The target is an antibiotic biosynthesis monooxygenase from Pseudomonadota, or possibly one domain of it: MSEQTARMSFISRMTVKSEKEAEFIRLAKALTEKVHAHEPDTLIYQFYRLREPHRFAVVESFTSEQAEHEHQNTEHFKALAPGLVDCLDGPYVREYLDPLEP

The starting design is a 76-residue minibinder: MKSFEEILKKLAKRVDESGDEDYKEAIGLIKVFFFQNGVEELDEESLEKAEEYFEGSSDAVKEFLKKVKKEYKEEQ

Predicted structure:
């Protein structure tokens, strides 16, 4: 039941300031490219536009909680994530996801 | 009212005015942490969790987080 041995997956839903939407998308694509190129322990990393205006989601999955922590310690995360958050209209909450098992 | 964004805005403005570049990345990373955890208003628990999360981080991150905590306490 320890967090250190389990796959960590979640969806985060966020509202983006309307005047910063283009910048958000640019930064999200840049970060996604770096994650896919450099993070073998990040299994899923994908931003989505939601159907409501200025609403977006990101789905993330890591091999472990430690892998998620290392993702946030990468140089590309430190360089790009603050700009993404500056585009947001307030904080957001993660919804953790557990896979269905047969 | 212990709004995290109001406290952060005040402290970030001081950093910009002083030209202290060491804190700009720290400000961003601390904002990422609180935003991703849904924190709109600071409390003791959220500050303790942030201190634990950033324990191994740079001195600039840890020092700026102490400034956030100090400002929170001064608004009590």
């Amino acid at each position: 039941m320890s967090e250190q041995t389990a796959r960590m997956s979640f969806i985060s839903r966020m509202t983006v300031k309307s005047e910063k939407e283009a910048e958000f998308i640019r930064l999200a694509k840049a970060l996604t490219e770096k994650v896919h190129a450099h993070e073998p322990d990040t299994l899923i990393y994908q931003f989505y536009r939601l159907r409501e205006p200025h609403r977006f989601a990101v789905v993330e999955s890591f091999t472990s909680e430690q892998a998620e922590h290392e993702h946030q310690n990468t140089e590309h995360f430190k360089a790009l994530a603050p700009g993404l958050v500056d585009c947001l209209d307030g904080p957001y909450v993660r919804e953790y996801l557990d896979p269905l098992e047969p | 009212m212990k709004s995290f964004e109001e406290i952060l805005k005040k402290l970030a403005k001081r950093v910009d005015e002083s030209g202290d570049e060491d804190y700009k990345e720290a400000i961003g990373l601390i904002k990422v942490f609180f935003f991703q955890n849904g924190v709109e208003e600071l409390d003791e628990e959220s500050l303790e969790k942030a201190e634990e999360y950033f324990e191994g981080s740079s001195d600039a991150v840890k020092e700026f987080l102490k400034k956030v905590k100090k400002e929170y306490k001064e608004e009590q």

The site on the target has a helical part, including His69, Gln72, Phe77, Ala81, Pro82 and Val85, and a loop, Gly90 to Tyr92, leading into a strand that carries Arg94. The binder meets it mainly through helix 2, where Val32 and Phe35 cover nonpolar surface and Gln36 makes hydrogen bonds. Every structure and binding outcome here is a computed prediction, and none is a measurement. Each round mutates the running best and is compared with it.

Round 1 combines Gly28Leu and Phe35Tyr, a change predicted to reduce affinity greatly. In helix 2, Gly28 grazes the target's Pro82, while Phe35 lies against its Val85, Leu88, Gly90 and Pro91. The variant cannot be placed reliably on the target. Leucine may need room that glycine does not, although this pair alone cannot show which mutation is responsible.

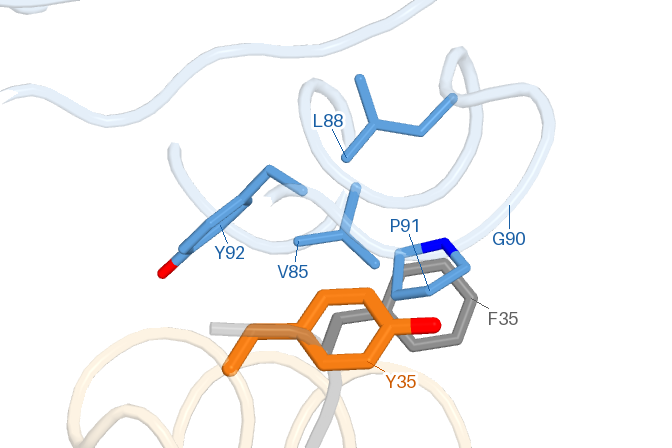
Phe35Tyr, with the old side chain gray, the new one orange, and target residues Val85, Leu88 and Gly90 to Tyr92 blue. These views use one predicted model apiece and draw its polar contacts as dashes; some don't hold up in repeat predictions, and the text doesn't count them.

Round 2 tries Gln36Lys and Val39Phe, and the binder ends up with far worse predicted binding. Gln36 hydrogen-bonds to the target's Gln72 and Arg94, and the binder's loop residue Val39 just reaches target Pro91. No dependable complex emerges after mutation. Lysine cannot accept hydrogen bonds through its side chain and would bring positive charge near Arg94, a plausible cost, though the bulky phenylalanine may contribute.

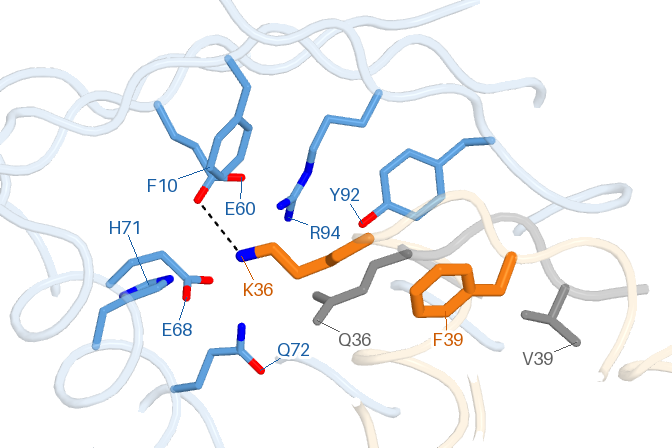
Gln36Lys and Val39Phe, with target residues including Gln72, Tyr92 and Arg94.

With Phe35Tyr alone, in round 3, the binder is expected to bind more avidly. The pose shifts, and the new ring rests on the target's Val85, Pro91 and Tyr92. Binder Leu29 gains contact with Phe77 and Pro82, and Gln36 packs against Arg94. These gains apparently outweigh the losses, which include position 35's backbone hydrogen bond to Tyr92 and binder Lys31's salt bridge to Asp86. Phe35Tyr is kept, and Gly28Leu becomes the likely cause of the first round's result.

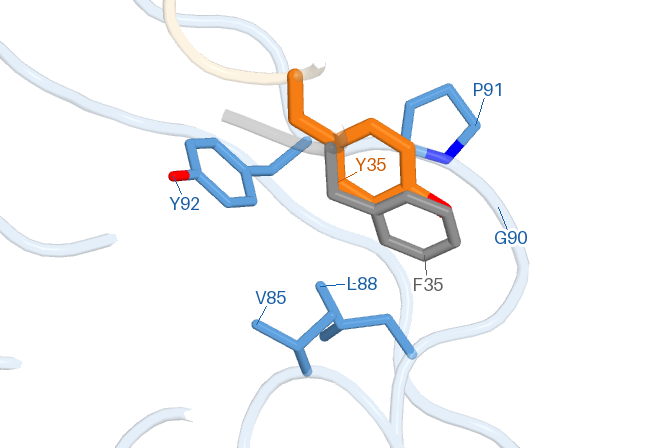
Phe35Tyr beside target residues Val85, Leu88, Gly90, Pro91 and Tyr92.

In the Leu29Ile and Lys31Gln variant of round 4, modelled recognition of the target is far poorer than in the running best. Leu29 covers the target's Phe77, Lys78 and Pro82, and Lys31 leans on its Val85. The variant has no well-defined placement. Branching closer to the backbone at 29, or shortening the side chain at 31, could spoil this packing.

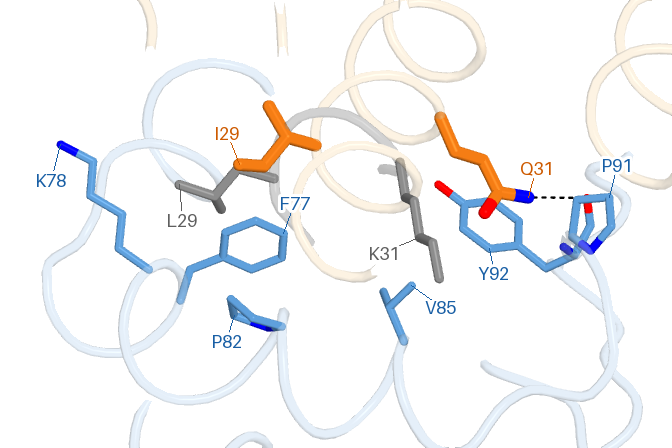
Leu29Ile and Lys31Gln, with target residues including Phe77, Lys78, Pro82 and Val85.

Upon Glu25Lys and Val32Ile, in round 5, the complex is predicted to form more readily. Glu25 only skims the target's Lys78 and Pro82, whereas Lys25 packs against Pro82. Val32 touches just Phe77 in the shifted pose, but Ile32 also reaches Ala81 and Val85, and its backbone hydrogen-bonds to Tyr92. The extra carbon probably fills this nonpolar patch better. Either mutation could supply the gain, and both are carried forward.

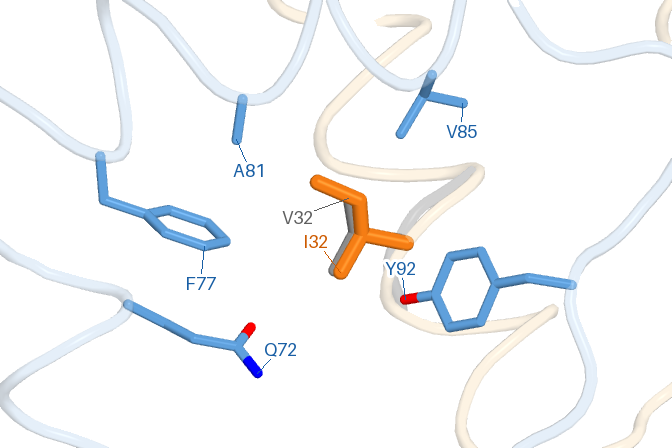
Val32Ile among target residues Gln72, Phe77, Ala81, Val85 and Tyr92.

Round 6 brings together Glu5Arg, Lys25Asn, Ile32Leu and Tyr35Phe, computed to be a strongly affinity-reducing change. Glu5, in helix 1, hardly meets the target, but the other three positions span its surface from Phe77 and Pro82 to the loop. No credible bound arrangement remains. Undoing the favorable tyrosine may be part of the cost, as may reshaping position 32.

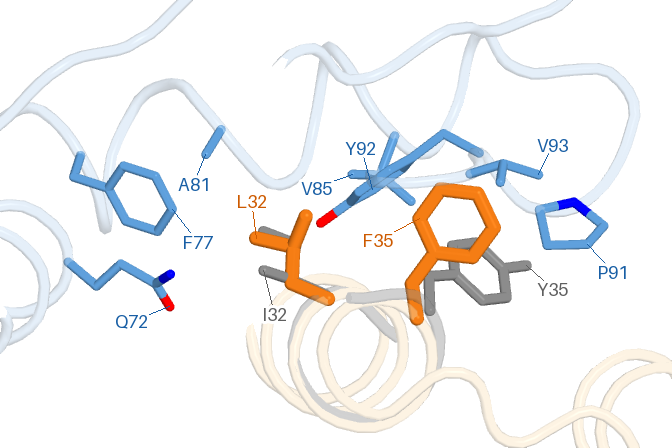
Ile32Leu and Tyr35Phe overlaid on the earlier design's pose, near target residues Phe77, Val85, Pro91 and Tyr92.

As for Glu5Asp, Lys25Trp, Leu29Ile and Tyr35Glu, in round 7, the binder ends up binding far worse in the prediction. Its position is too uncertain to assign new contacts. Glutamate puts a charge where an aromatic ring lay on the target's Gly90, Pro91 and Tyr92, probably a poor exchange. Leu29Ile appears in a second large loss, but again with other mutations.

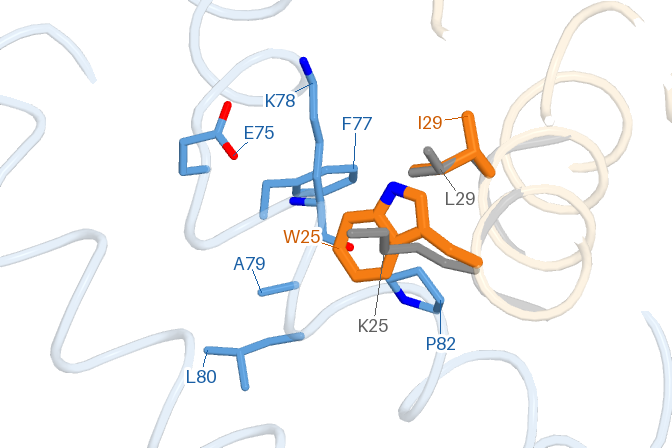
Lys25Trp and Leu29Ile overlaid on the earlier design's pose, near target residues Phe77, Lys78 and Pro82.

With Lys31Leu and Tyr53Met, in round 8, the binder is predicted to bind far less avidly. Lys31 contacts the target's Val85, while Tyr53, in helix 3, packs against its His69 and hydrogen-bonds to Gln72. The variant finds no reliable pose. Methionine has neither the ring nor the hydroxyl of tyrosine, which may matter, though its effect cannot be separated from that of Leu31.

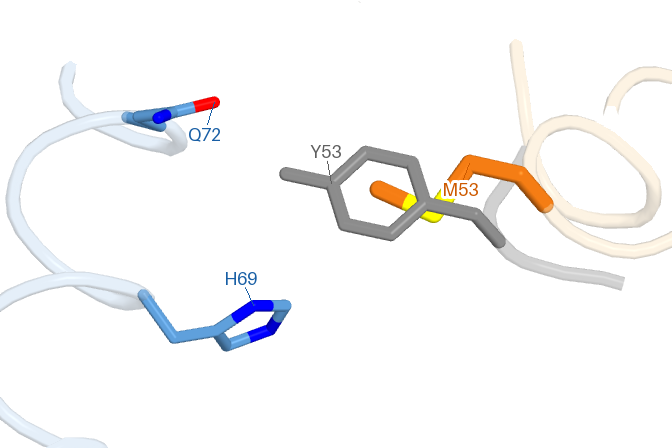
Tyr53Met beside target residues His69 and Gln72.

In round 9's variant, carrying Lys2Val, Glu40Arg, Ser46Gln and Phe64Ile, predicted recognition is improved over the running best. The binder's loop residue Glu40 has by now no lasting contact, whereas the longer Arg40 lies against the target's Pro91. Positions 2, 46 and 64 stay off the interface before and after. Arginine is thus the most visible candidate for the gain, without being isolated, and all four mutations are kept.

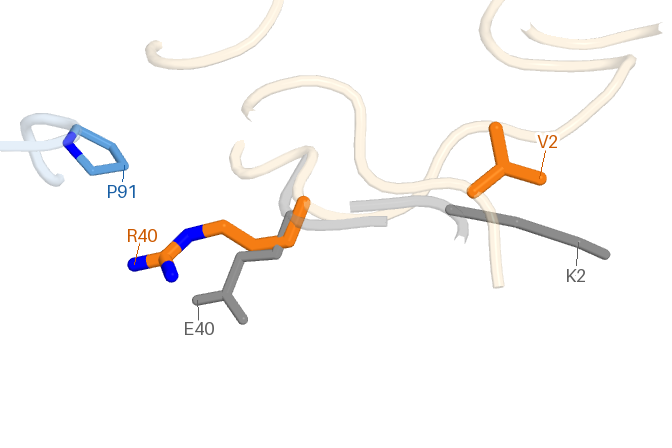
Glu40Arg and Lys2Val, shown with target residue Pro91.

Upon Phe4Leu and Asp20Ser, in round 10, the modelled complex forms more readily. Neither position 4, in helix 1, nor position 20, in a loop, holds a steady contact with the target. Elsewhere, binder Arg40 gains a hydrogen bond to the backbone of target Tyr92. A small adjustment within the binder could be responsible, but the contacts do not show how. Both mutations join the running best.

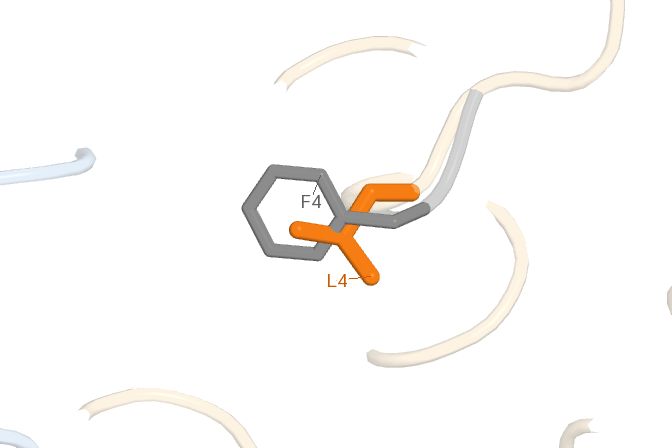
Phe4Leu, with no target residue near enough to be drawn.

Round 11 pairs Val2Lys with Lys25Ile, a change predicted to reduce affinity. Position 2 remains off the interface. Ile25 only brushes the target's Lys78 and Pro82, where lysine packed against Pro82, and binder Leu29 loses Phe77. A long, flexible side chain may fit this edge of the site better than a short, branched one.

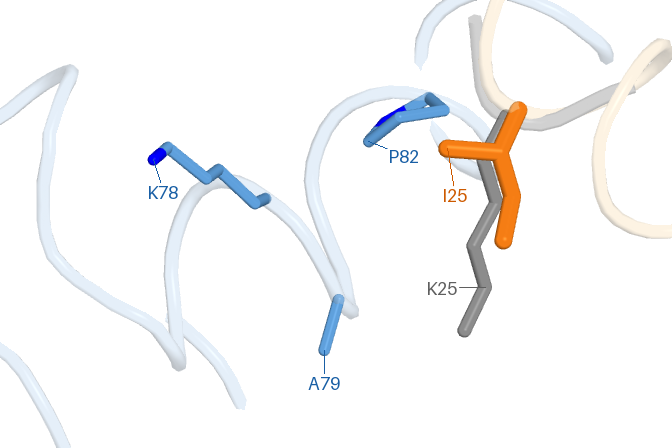
Lys25Ile beside target residues Lys78, Ala79 and Pro82.

As for Glu5Trp and Arg40Gln, in round 12, computed binding ends up far worse. Trp5 settles against the target's Gly90, where glutamate only grazed Pro91. Gln40, however, gives up both the packing on Pro91 and the hydrogen bond to the Tyr92 backbone. The added ring apparently does not make up for this, and could itself be unfavorable.

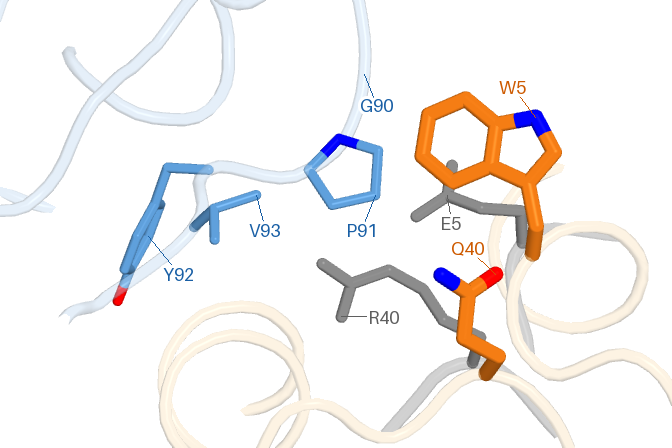
Arg40Gln and Glu5Trp beside target residues Gly90 to Val93.

With Glu5His and Tyr35Arg, in round 13, the binder is expected to bind much less avidly. Glu5 makes little contact, whereas Tyr35 covers the target's Pro91 and Tyr92. The variant yields no trustworthy pose. Both charges have now fared badly at position 35, suggesting a preference for a neutral ring, although neither is tested alone.

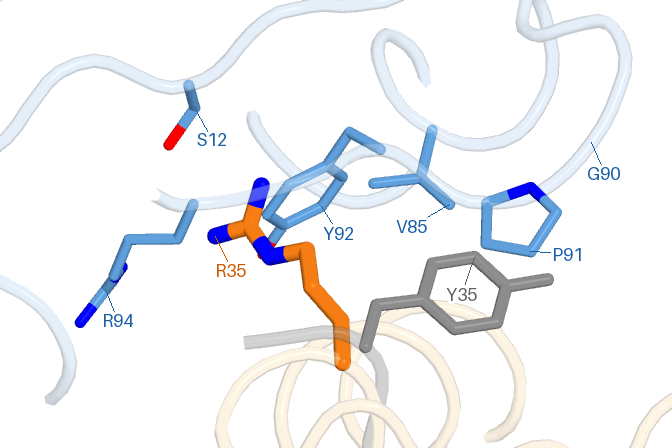
Tyr35Arg overlaid on the earlier design's pose, near target residues Val85, Pro91, Tyr92 and Arg94.

In the Lys25Val and Arg40Tyr variant of round 14, predicted recognition is far poorer than in the running best. Tyr40 preserves arginine's contacts with the target's Pro91 and Tyr92 backbone. Val25 scarcely reaches Pro82, however, and binder Leu29 and Gln36 lose their packing on Phe77 and Tyr92, respectively. The resemblance to Lys25Ile points toward position 25, without clearing Tyr40.

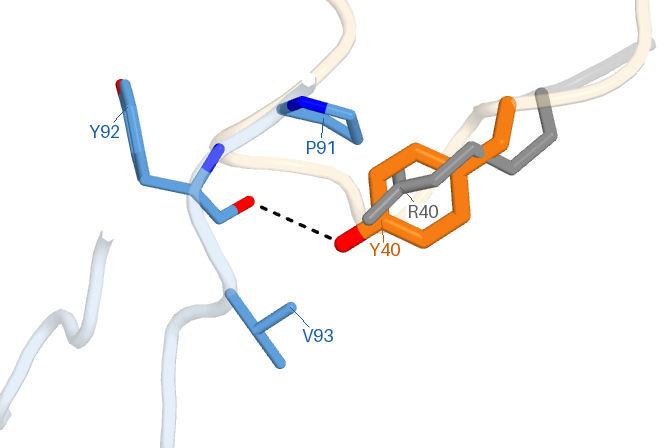
Arg40Tyr beside target residues Pro91, Tyr92 and Val93.

Upon Ile32Tyr and Asp43Ser, in round 15, the complex is predicted to form less readily. Loop position 43 has no stable contact in either form. Tyr32 leaves the target's Ala81, adds packing on Gln72 and Tyr92, and hydrogen-bonds to Arg94, while binder Gln36 loses its hold on that arginine. The larger ring seems to compete with Gln36, so new contacts can come at a neighbor's expense.

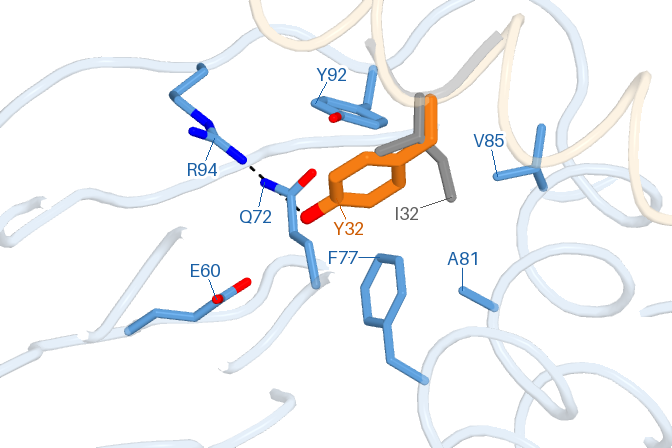
Ile32Tyr among target residues including Gln72, Phe77, Val85, Tyr92 and Arg94.

Round 16 tests Lys25His alone, computed to be an affinity-reducing change. Histidine still contacts the target's Pro82, but along helix 2, Leu29 loses Phe77, Ile32 its backbone hydrogen bond to Tyr92, and Gln36 its packing on Tyr92. This single mutation suggests that position 25 influences how the whole helix sits.

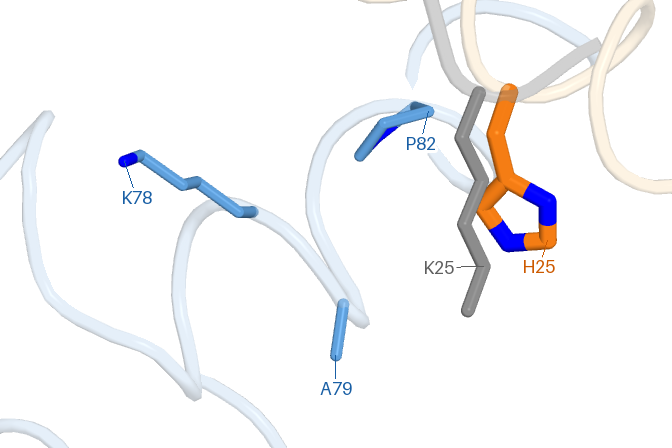
Lys25His beside target residues Lys78, Ala79 and Pro82.

As for Lys31Tyr and Ile32Met, in round 17, the binder ends up with far worse modelled binding. Both original residues touch the target's Val85, and Ile32 also covers Phe77 and Ala81. No convincing placement survives. Flexible methionine may fill the patch less snugly than isoleucine, or the ring at 31 may crowd it.

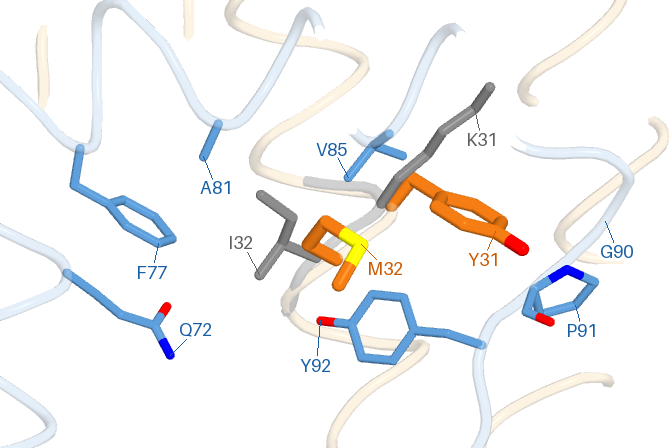
Ile32Met and Lys31Tyr overlaid on the earlier design's pose, near target residues Phe77, Ala81, Val85 and Tyr92.

With Lys25Leu and Tyr35Phe, in round 18, the binder is predicted to bind far less avidly. Leu25 keeps the contact with target Pro82, and Phe35 adds Val85 and Gly90 to Pro91 and Tyr92, but binder Arg40 loses its hydrogen bond to the Tyr92 backbone. The contacts hardly explain so large a drop, though its direction agrees with the earlier preference for tyrosine.

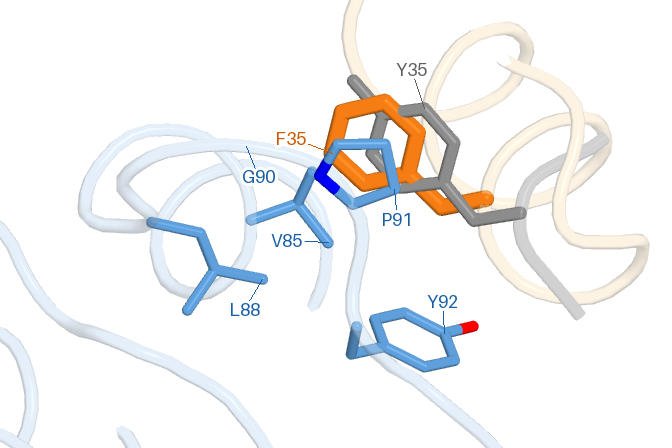
Tyr35Phe beside target residues Val85, Leu88, Gly90, Pro91 and Tyr92.

The overall best is the design from round 10, predicted to bind far better than the start. It carries Lys2Val, Phe4Leu, Asp20Ser, Glu25Lys, Val32Ile, Phe35Tyr, Glu40Arg, Ser46Gln and Phe64Ile: MVSLEEILKKLAKRVDESGSEDYKKAIGLIKIFFYQNGVRELDEEQLEKAEEYFEGSSDAVKEILKKVKKEYKEEQ

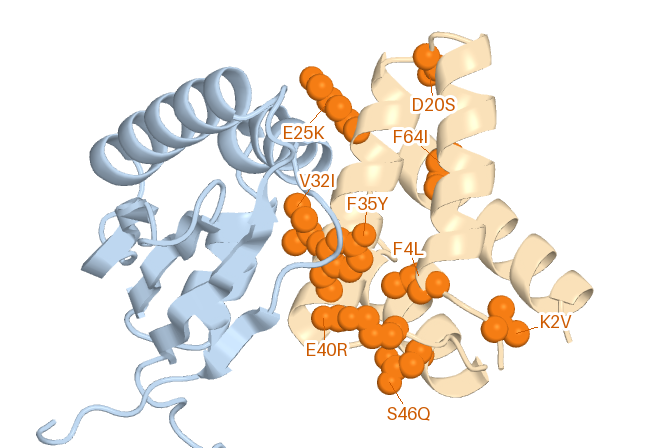
The whole final complex, with the target pale blue, the binder pale orange, and side chains that differ from the start as orange spheres.

The predictions favor a binder that lays closely fitted side chains from one helix across the target's nonpolar surface. Leu29 covers Phe77, Lys78 and Pro82, Ile32 fits against Phe77, Ala81 and Val85, and Tyr35 rests on Pro91 and Tyr92. Long lysines at 25 and 31 reach Pro82 and Val85. Hydrogen bonds surround this packing, from binder Gln36 to Gln72 and Arg94, from Tyr53 to Gln72, and from Arg40 to the Tyr92 backbone.

The clearest preferences, each tested singly, are tyrosine over phenylalanine at 35 and lysine over histidine at 25. Leucine in place of glycine at 28 also appears costly. More tentatively, since the mutations come in groups, the predictions disfavor charge at 35 or 36, short branched residues at 25, isoleucine at 29, leucine, methionine or tyrosine at 32, and replacement of Lys31, Arg40 or Tyr53.